Student: What surface does this binder cover? The target is the thioredoxin domain of Neisseria gonorrhoeae peptide methionine sulfoxide reductase MsrA/MsrB.

Target sequence: LALGACSPKIVDAGTATVPHTLSTLKTADNRPASVYLKKDKPTLIKFWASWCPLCLSELGQAEKWAQDAKFSSANLITVASPGFLHEKKDGEFQKWYAGLNYPKLPVVTDNGGTIAQNLNISVYPSWALIGKDGDVQRIVKGSINEAQALALIRNPNA

Starting 89-residue minibinder: MELLMEIVLFQLKLLVQMDDEEEKRQFLKYFKQFLRDVVEEVRPSEIRALGRGMREQHRFLKEEYPDSPFAQKAMELIEEYMEKLREKQ

Modelled complex:
Amino acid sequence: LALGACSPKIVDAGTATVPHTLSTLKTADNRPASVYLKKDKPTLIKFWASWCPLCLSELGQAEKWAQDAKFSSANLITVASPGFLHEKKDGEFQKWYAGLNYPKLPVVTDNGGTIAQNLNISVYPSWALIGKDGDVQRIVKGSINEAQALALIRNPNA
Amino acid sequence: MELLMEIVLFQLKLLVQMDDEEEKRQFLKYFKQFLRDVVEEVRPSEIRALGRGMREQHRFLKEEYPDSPFAQKAMELIEEYMEKLREKQ
């Protein structure tokens, strides 16, 4: 595990929280990931990969949701994991992604897939809801529709 | 390789059961891209695992959804790229 360790809880004793780990990362266009991470909001994360057909078919939807006021109660971001699970390495991923046309999609790159591994993400796409205090509140395997996504962020304590 | 092919099999299982024809069409576009890329880039040590994954995807579609237009199009793509994979052996 990253900093600290060792409890059956998703947030182990002494491990860095997912928001802290995210704050050390960069976006795919090399800005600090923190530009997308307001401290008083939960964070809704879509995990995806460049090889993943369903993920690619849904990037436009994710971009739309990230810009939609209906989702403003959460930090909606996506996480790609260069060098993990057959993903392109960091420089190659950034070059490939720059050729796509999603200028408003938040894409955080996590070289080596640290977050995905810590959350045991084994299906792509997957979604994780992280509370404002860093606790992992929900992991959903596969796609979700708009109503499901809104339900997740509107009931973070459920 | 095996996990990657299993993840895409899971996606095929979801998509074949959906009623959303536009989502199926978009998926098939990227599924073709996926098959092309994995076959073109496969390392020699992973050829067998890729082949097993493609055969498992094909078998699922043929046995469970032989009359689905989505499944038929996906199987056609898999068959094309299985032939291309054989050419690398």
């Amino acid at each position: 595990l990253a900093l600290g360790a060792c409890s059956p809880k998703i947030v182990d004793a002494g491990t860095a929280t997912v928001p802290h780990t995210l704050s050390t990362l960069k976006t795919a266009d090399n800005r600090p990931a923190s530009v997308y991470l307001k401290k008083d909001k939960p964070t809704l994360i879509k995990f995806w990969a460049s090889w993943c057909p369903l993920c690619l078919s849904e990037l436009g939807q994710a971009e739309k949701w990230a810009q939609d006021a209906k989702f403003s109660s959460a930090n909606l971001i996506t996480v790609a994991s260069p060098g993990f699970l057959h993903e392109k390495k960091d420089g190659e991923f950034q070059k490939w992604y720059a050729g796509l046309n999603y200028p408003k999609l938040p894409v955080v790159t996590d070289n080596g897939g640290t977050i995905a591994q810590n959350l045991n993400i084994s299906v792509y796409p997957s979604w994780a809801l992280i509370g404002k205090d860093g606790d992992v509140q929900r992991i959903v395997k596969g796609s979700i529709n708009e109503a499901q996504a809104l339900a997740l962020i509107r009931n973070p304590n459920a | 390789m095996e996990l990657l092919m299993e993840i895409v099999l899971f996606q095929l299982k979801l998509l074949v059961q959906m009623d959303d024809e536009e989502e199926k069409r978009q998926f098939l576009k990227y599924f073709k891209q996926f098959l092309r890329d994995v076959v073109e880039e496969v390392r020699p040590s992973e050829i067998r695992a890729l082949g097993r994954g493609m055969r498992e995807q094909h078998r699922f579609l043929k046995e469970e959804y032989p009359d689905s237009p989505f499944a038929q199009k996906a199987m056609e793509l898999i068959e094309e790229y299985m032939e291309k994979l054989r050419e690398k052996q």

Tutor: Two binder helices cover a largely nonpolar target patch around Trp51, Pro53 and Leu54, bordered by loops carrying His86 and Tyr124. All structures and outcomes here are computed, not measured. Each step is compared with the reference, the best design so far.

Student: Binder Met1 has a backbone hydrogen bond to target His86. What does M1H do to engagement?

Tutor: Predicted engagement is far weaker. The binder has no reliable placement, so the contacts cannot explain why.

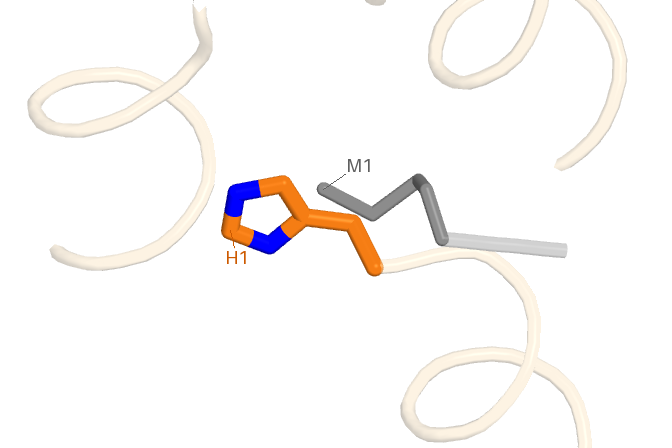
M1H, with the old side chain gray and the new orange; target residues, blue elsewhere, are too distant to draw. Throughout, dashed lines are the polar contacts of just the one model drawn; the description keeps to bonds found in a majority of the models.

Student: Binder Gln11 touches target Leu54 and hydrogen-bonds to the Leu54 and Tyr124 backbones. If we make Q11S, do we lose affinity?

Tutor: Yes, predicted affinity falls sharply. Serine still touches target Leu54 but loses both bonds, probably because it is too short.

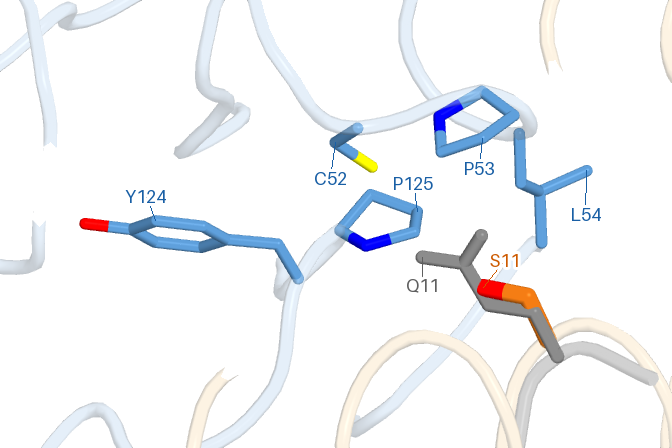
Q11S beside target Cys52, Pro53, Leu54, Tyr124 and Pro125.

Student: Does Q11I, replacing that same glutamine, raise, lower or preserve binding?

Tutor: It greatly lowers predicted binding, leaving no dependable pose. Isoleucine's side chain cannot hydrogen-bond, which suggests that nonpolar bulk is no substitute here.

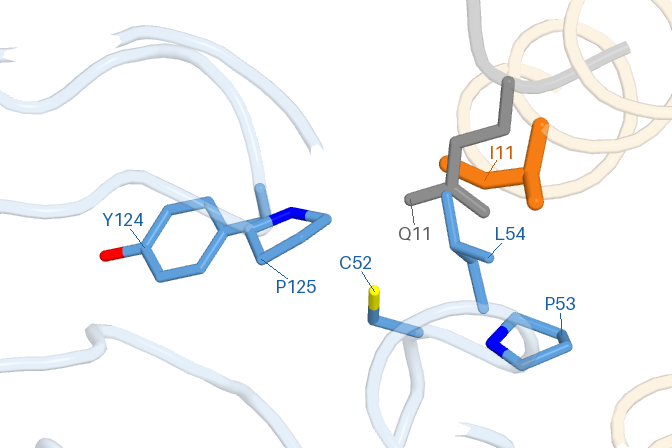
Q11I with target Cys52, Pro53, Leu54, Tyr124 and Pro125.

Student: Binder Ile7 rests against target Trp51, and binder Phe10 against target Val123. Is binding better with I7W and F10L?

Tutor: No, it is predicted to be far worse. Trp7 reaches target Trp51, Leu85, Ser122 and Val123, but Leu10 finds no lasting partner, and binder Met1 and Gln11 lose their bonds to target His86 and Tyr124. The large ring may displace the helix, though neither mutation is isolated.

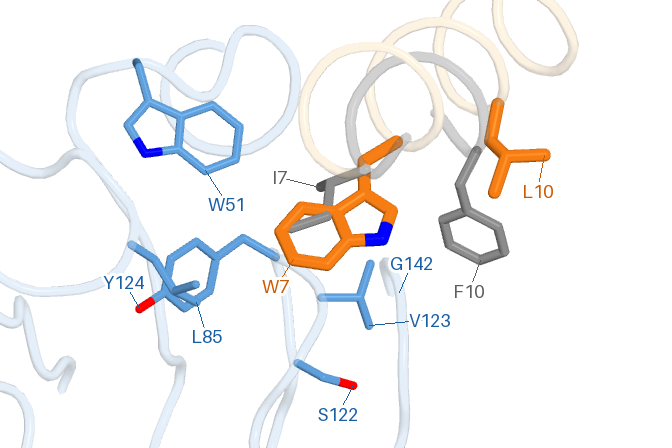
I7W and F10L near target Trp51, Leu85, Val123 and Gly142.

Student: Binder Phe31 lies against target Pro53. Would F31L, together with Q11Y at the backbone-bonding glutamine, loosen the grip?

Tutor: Yes, the modelled grip loosens greatly, and placement becomes uncertain. Tyrosine may not fit where glutamine did, but F31L could also contribute.

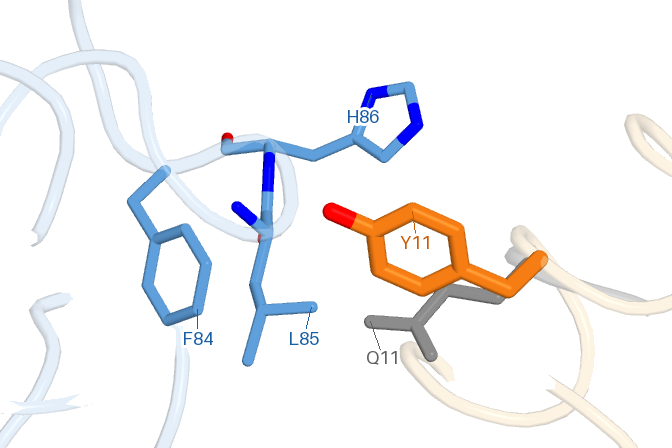
Q11Y, with the old binder overlaid on the new pose, near target Phe84, Leu85 and His86.

Student: Binder Tyr30 covers target Pro53, Leu56 and Ser57. Which way, if any, does Y30N move binding?

Tutor: Predicted binding stays about level, and the reference stands. Asn30 loses target Ser57 but keeps the other two and hydrogen-bonds to the Pro53 backbone, perhaps compensating for the missing ring.

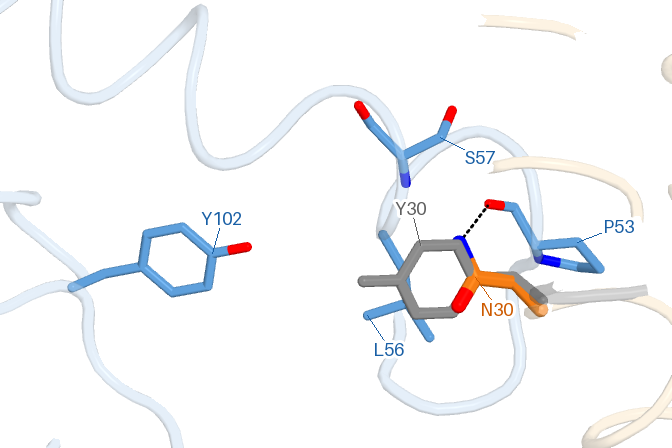
Y30N beside target Pro53, Leu56, Ser57 and Tyr102.

Student: What would Y30H, at the same tyrosine, do to engagement?

Tutor: Expect weaker engagement. Histidine keeps the same partners, while binder Phe10 and Leu15 lose target Val123 and Leu54 respectively. The binder may shift, but the local contacts offer no explanation.

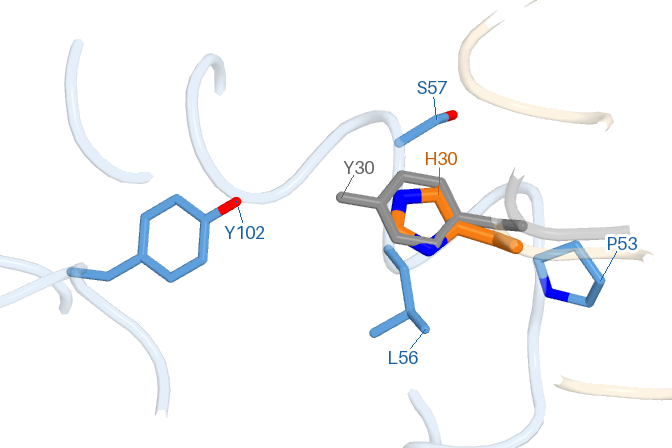
Y30H with target Pro53, Leu56, Ser57 and Tyr102.

Student: Binder Leu3 touches target Leu85. Does L3R cost us affinity?

Tutor: No, we gain predicted affinity, and L3R enters the reference. Arg3 keeps target Leu85 and hydrogen-bonds to the Ser122 backbone, while binder Phe10 gains target Lys141 and Gly142. Arginine's long stem probably stands in for leucine while its tip adds the bond.

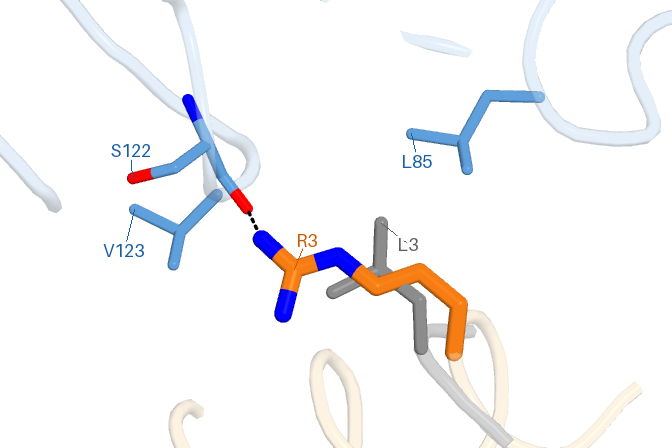
L3R near target Leu85, Ser122 and Val123.

Student: Binder Val8 meets target Trp51. Does V8L raise, lower or preserve binding?

Tutor: It preserves computed binding and is not kept. Leu8 adds target Pro53, but binder Arg3 loses its bond to target Ser122, so the effects may cancel.

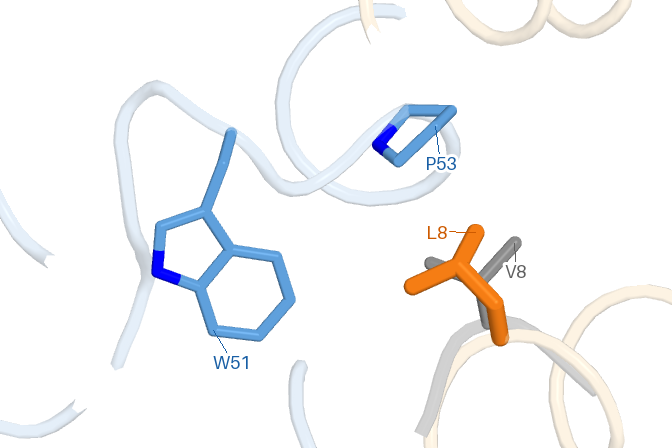
V8L beside target Trp51 and Pro53.

Student: Binder Gln26 grazes target Ser57, and binder Phe34 sits against target Trp51 and Pro53. Do Q26N and F34I together improve binding?

Tutor: No, predicted binding is far worse, with no convincing arrangement. Lost aromatic packing is a plausible cause, although this pair cannot separate the mutations.

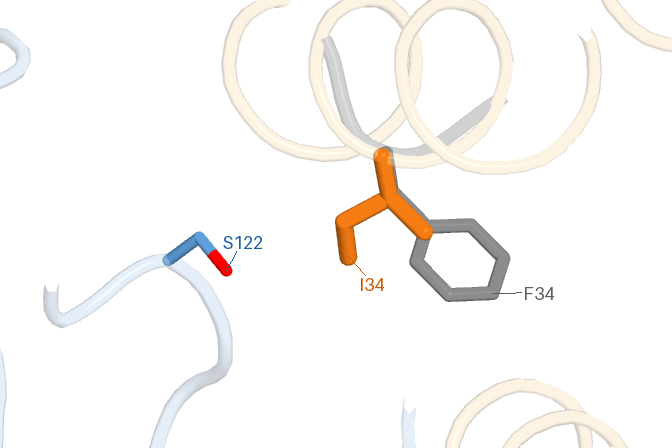
F34I, with the old binder overlaid on the new pose, near target Ser122.

Student: With Arg3 now in the binder, would Y30N loosen the grip by taking the ring off target Pro53, Leu56 and Ser57?

Tutor: No, the modelled grip is about the same, and Tyr30 stays. Asn30 again bonds to the target Pro53 backbone, while binder Phe31 loses that proline. It looks like another even trade.

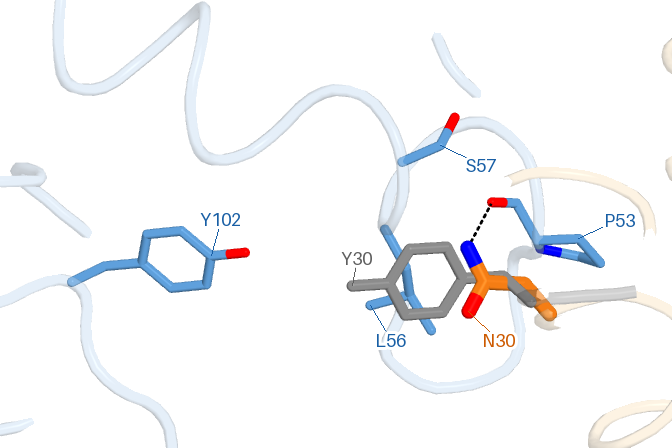
Y30N near target Pro53, Leu56, Ser57 and Tyr102.

Student: Binder Phe27 covers target Pro53 and Leu54. In what direction, if any, does F27K move binding?

Tutor: Steeply downward in the prediction, with no trustworthy pose. A charged lysine is probably a poor cover for those nonpolar side chains.

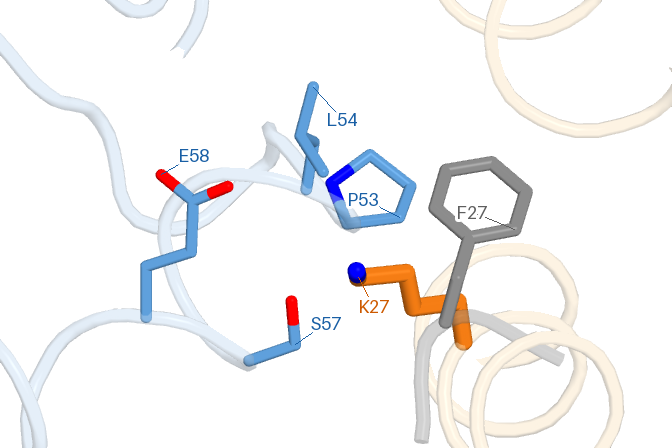
F27K with target Pro53, Leu54, Ser57 and Glu58.

Student: Binder Tyr30 and Phe34 both touch target Pro53, and the latter also Trp51. What follows for engagement from Y30F with F34M?

Tutor: Much weaker predicted engagement, and the placement is unresolved. Since binder position 30 tolerates asparagine, I suspect the loss of the Phe34 ring, but neither mutation appears alone.

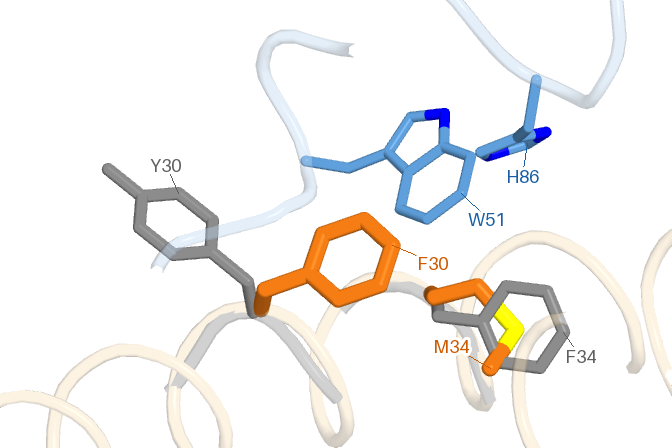
Y30F and F34M, with the old binder overlaid on the new pose, near target Trp51 and His86.

Student: Binder Glu23 sits near target Glu58, also negative. If we make E23K, do we lose affinity?

Tutor: No, predicted affinity rises, and E23K joins L3R in the reference. Lys23 forms a salt bridge with target Glu58, probably turning repulsion into attraction.

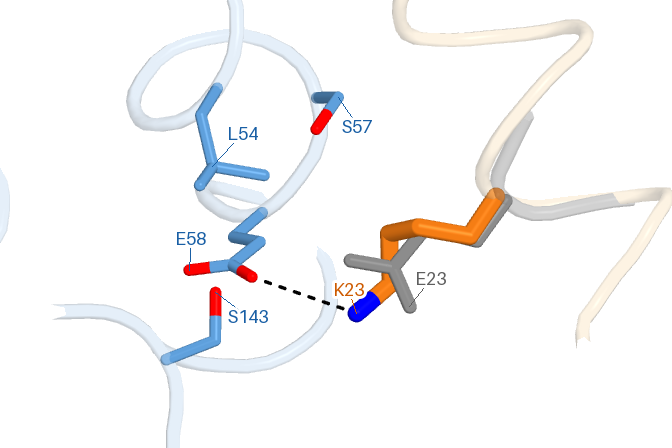
E23K beside target Leu54, Ser57, Glu58 and Ser143.

Student: Binder Arg3 holds target Leu85 and Ser122, while binder Ile7 now touches target Trp51, Leu85, Val123 and Tyr124. Do R3E and I7N raise, lower or preserve binding?

Tutor: They preserve predicted binding, so the reference is unchanged. Glu3 only brushes target Leu85 and His86, without arginine's bond. Asn7 touches target Trp51 and Val123 and hydrogen-bonds to the Ser122 and Tyr124 backbones. That gain may offset the loss.

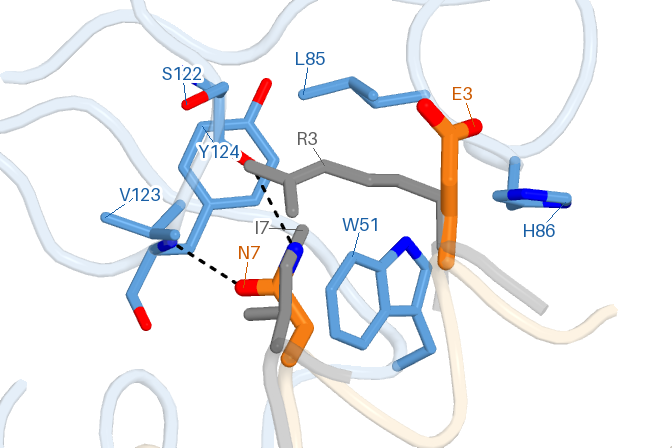
R3E and I7N near target Trp51, Leu85, His86, Ser122 and Tyr124.

Student: Would F34I alone, replacing the ring against target Trp51 and Pro53, loosen the grip?

Tutor: Yes, the computed grip loosens greatly, with no secure pose. So F34I is damaging without Q26N, perhaps because branched isoleucine cannot reproduce a flat ring's packing.

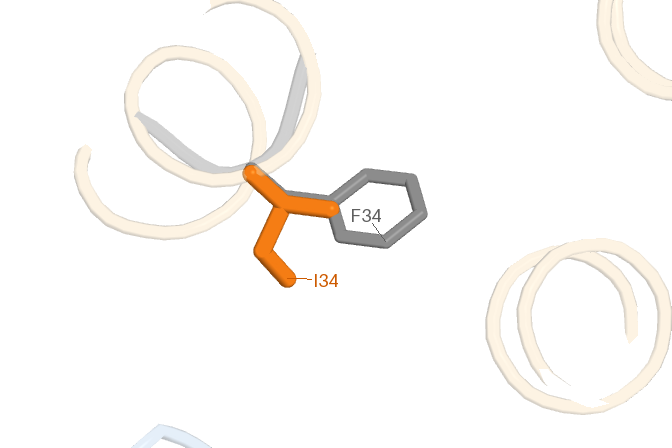
F34I, with the old binder overlaid on the new pose and no target residue near enough to draw.

Student: Binder Ile7 still meets target Trp51, Leu85, Val123 and Tyr124, and binder Leu15 touches target Leu54. Which way, if any, do I7N and L15I move binding?

Tutor: Slightly upward in the prediction, and both enter the reference. Asn7 again bonds to the target Ser122 and Tyr124 backbones. Ile15 keeps target Leu54, and binder Leu14 gains target Leu54 and Gly142. However, binder Met1 loses its bond, and binder Arg3 loses both partners. Asparagine's bonds may drive the small gain, but neither mutation can take sole credit.

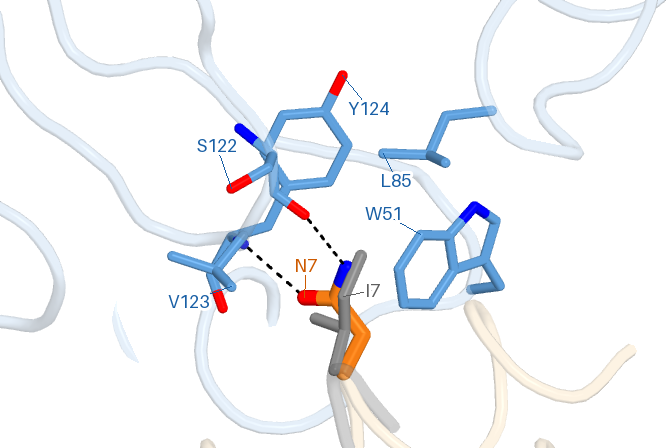
I7N among target Trp51, Leu85, Ser122, Val123 and Tyr124.

Student: Which design ranks best overall?

Tutor: The one carrying L3R, I7N, L15I and E23K. It has a confidently modelled interface and is predicted to bind far better than the start.

Its sequence: MERLMENVLFQLKLIVQMDDEEKKRQFLKYFKQFLRDVVEEVRPSEIRALGRGMREQHRFLKEEYPDSPFAQKAMELIEEYMEKLREKQ

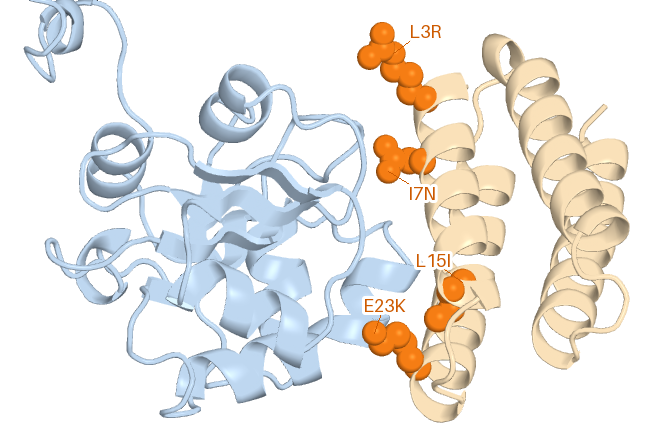
The final complex, with the target pale blue, the binder pale orange and side chains differing from the start as orange spheres.

Student: So what does this target want from a binder?

Tutor: The predictions favor nonpolar cover for target Trp51, Pro53 and Leu54, supplied by binder residues such as Leu4, Val8, Ile15, Phe27 and Phe31. They also favor keeping binder Phe34, although it is not among the final design's contacts.

Amid that packing, they favor amides that reach the target's backbone: glutamine at binder position 11 and, less certainly, asparagine at 7. Binder position 23 does better with a positive charge facing target Glu58. Arginine helps at binder position 3, though its bond does not persist. Binder position 8 accepts leucine, and 30 accepts asparagine but fares worse with histidine.

They argue against replacing binder Gln11, putting lysine at 27 or histidine at 1, removing the ring at 34, or pairing tryptophan at 7 with leucine at 10.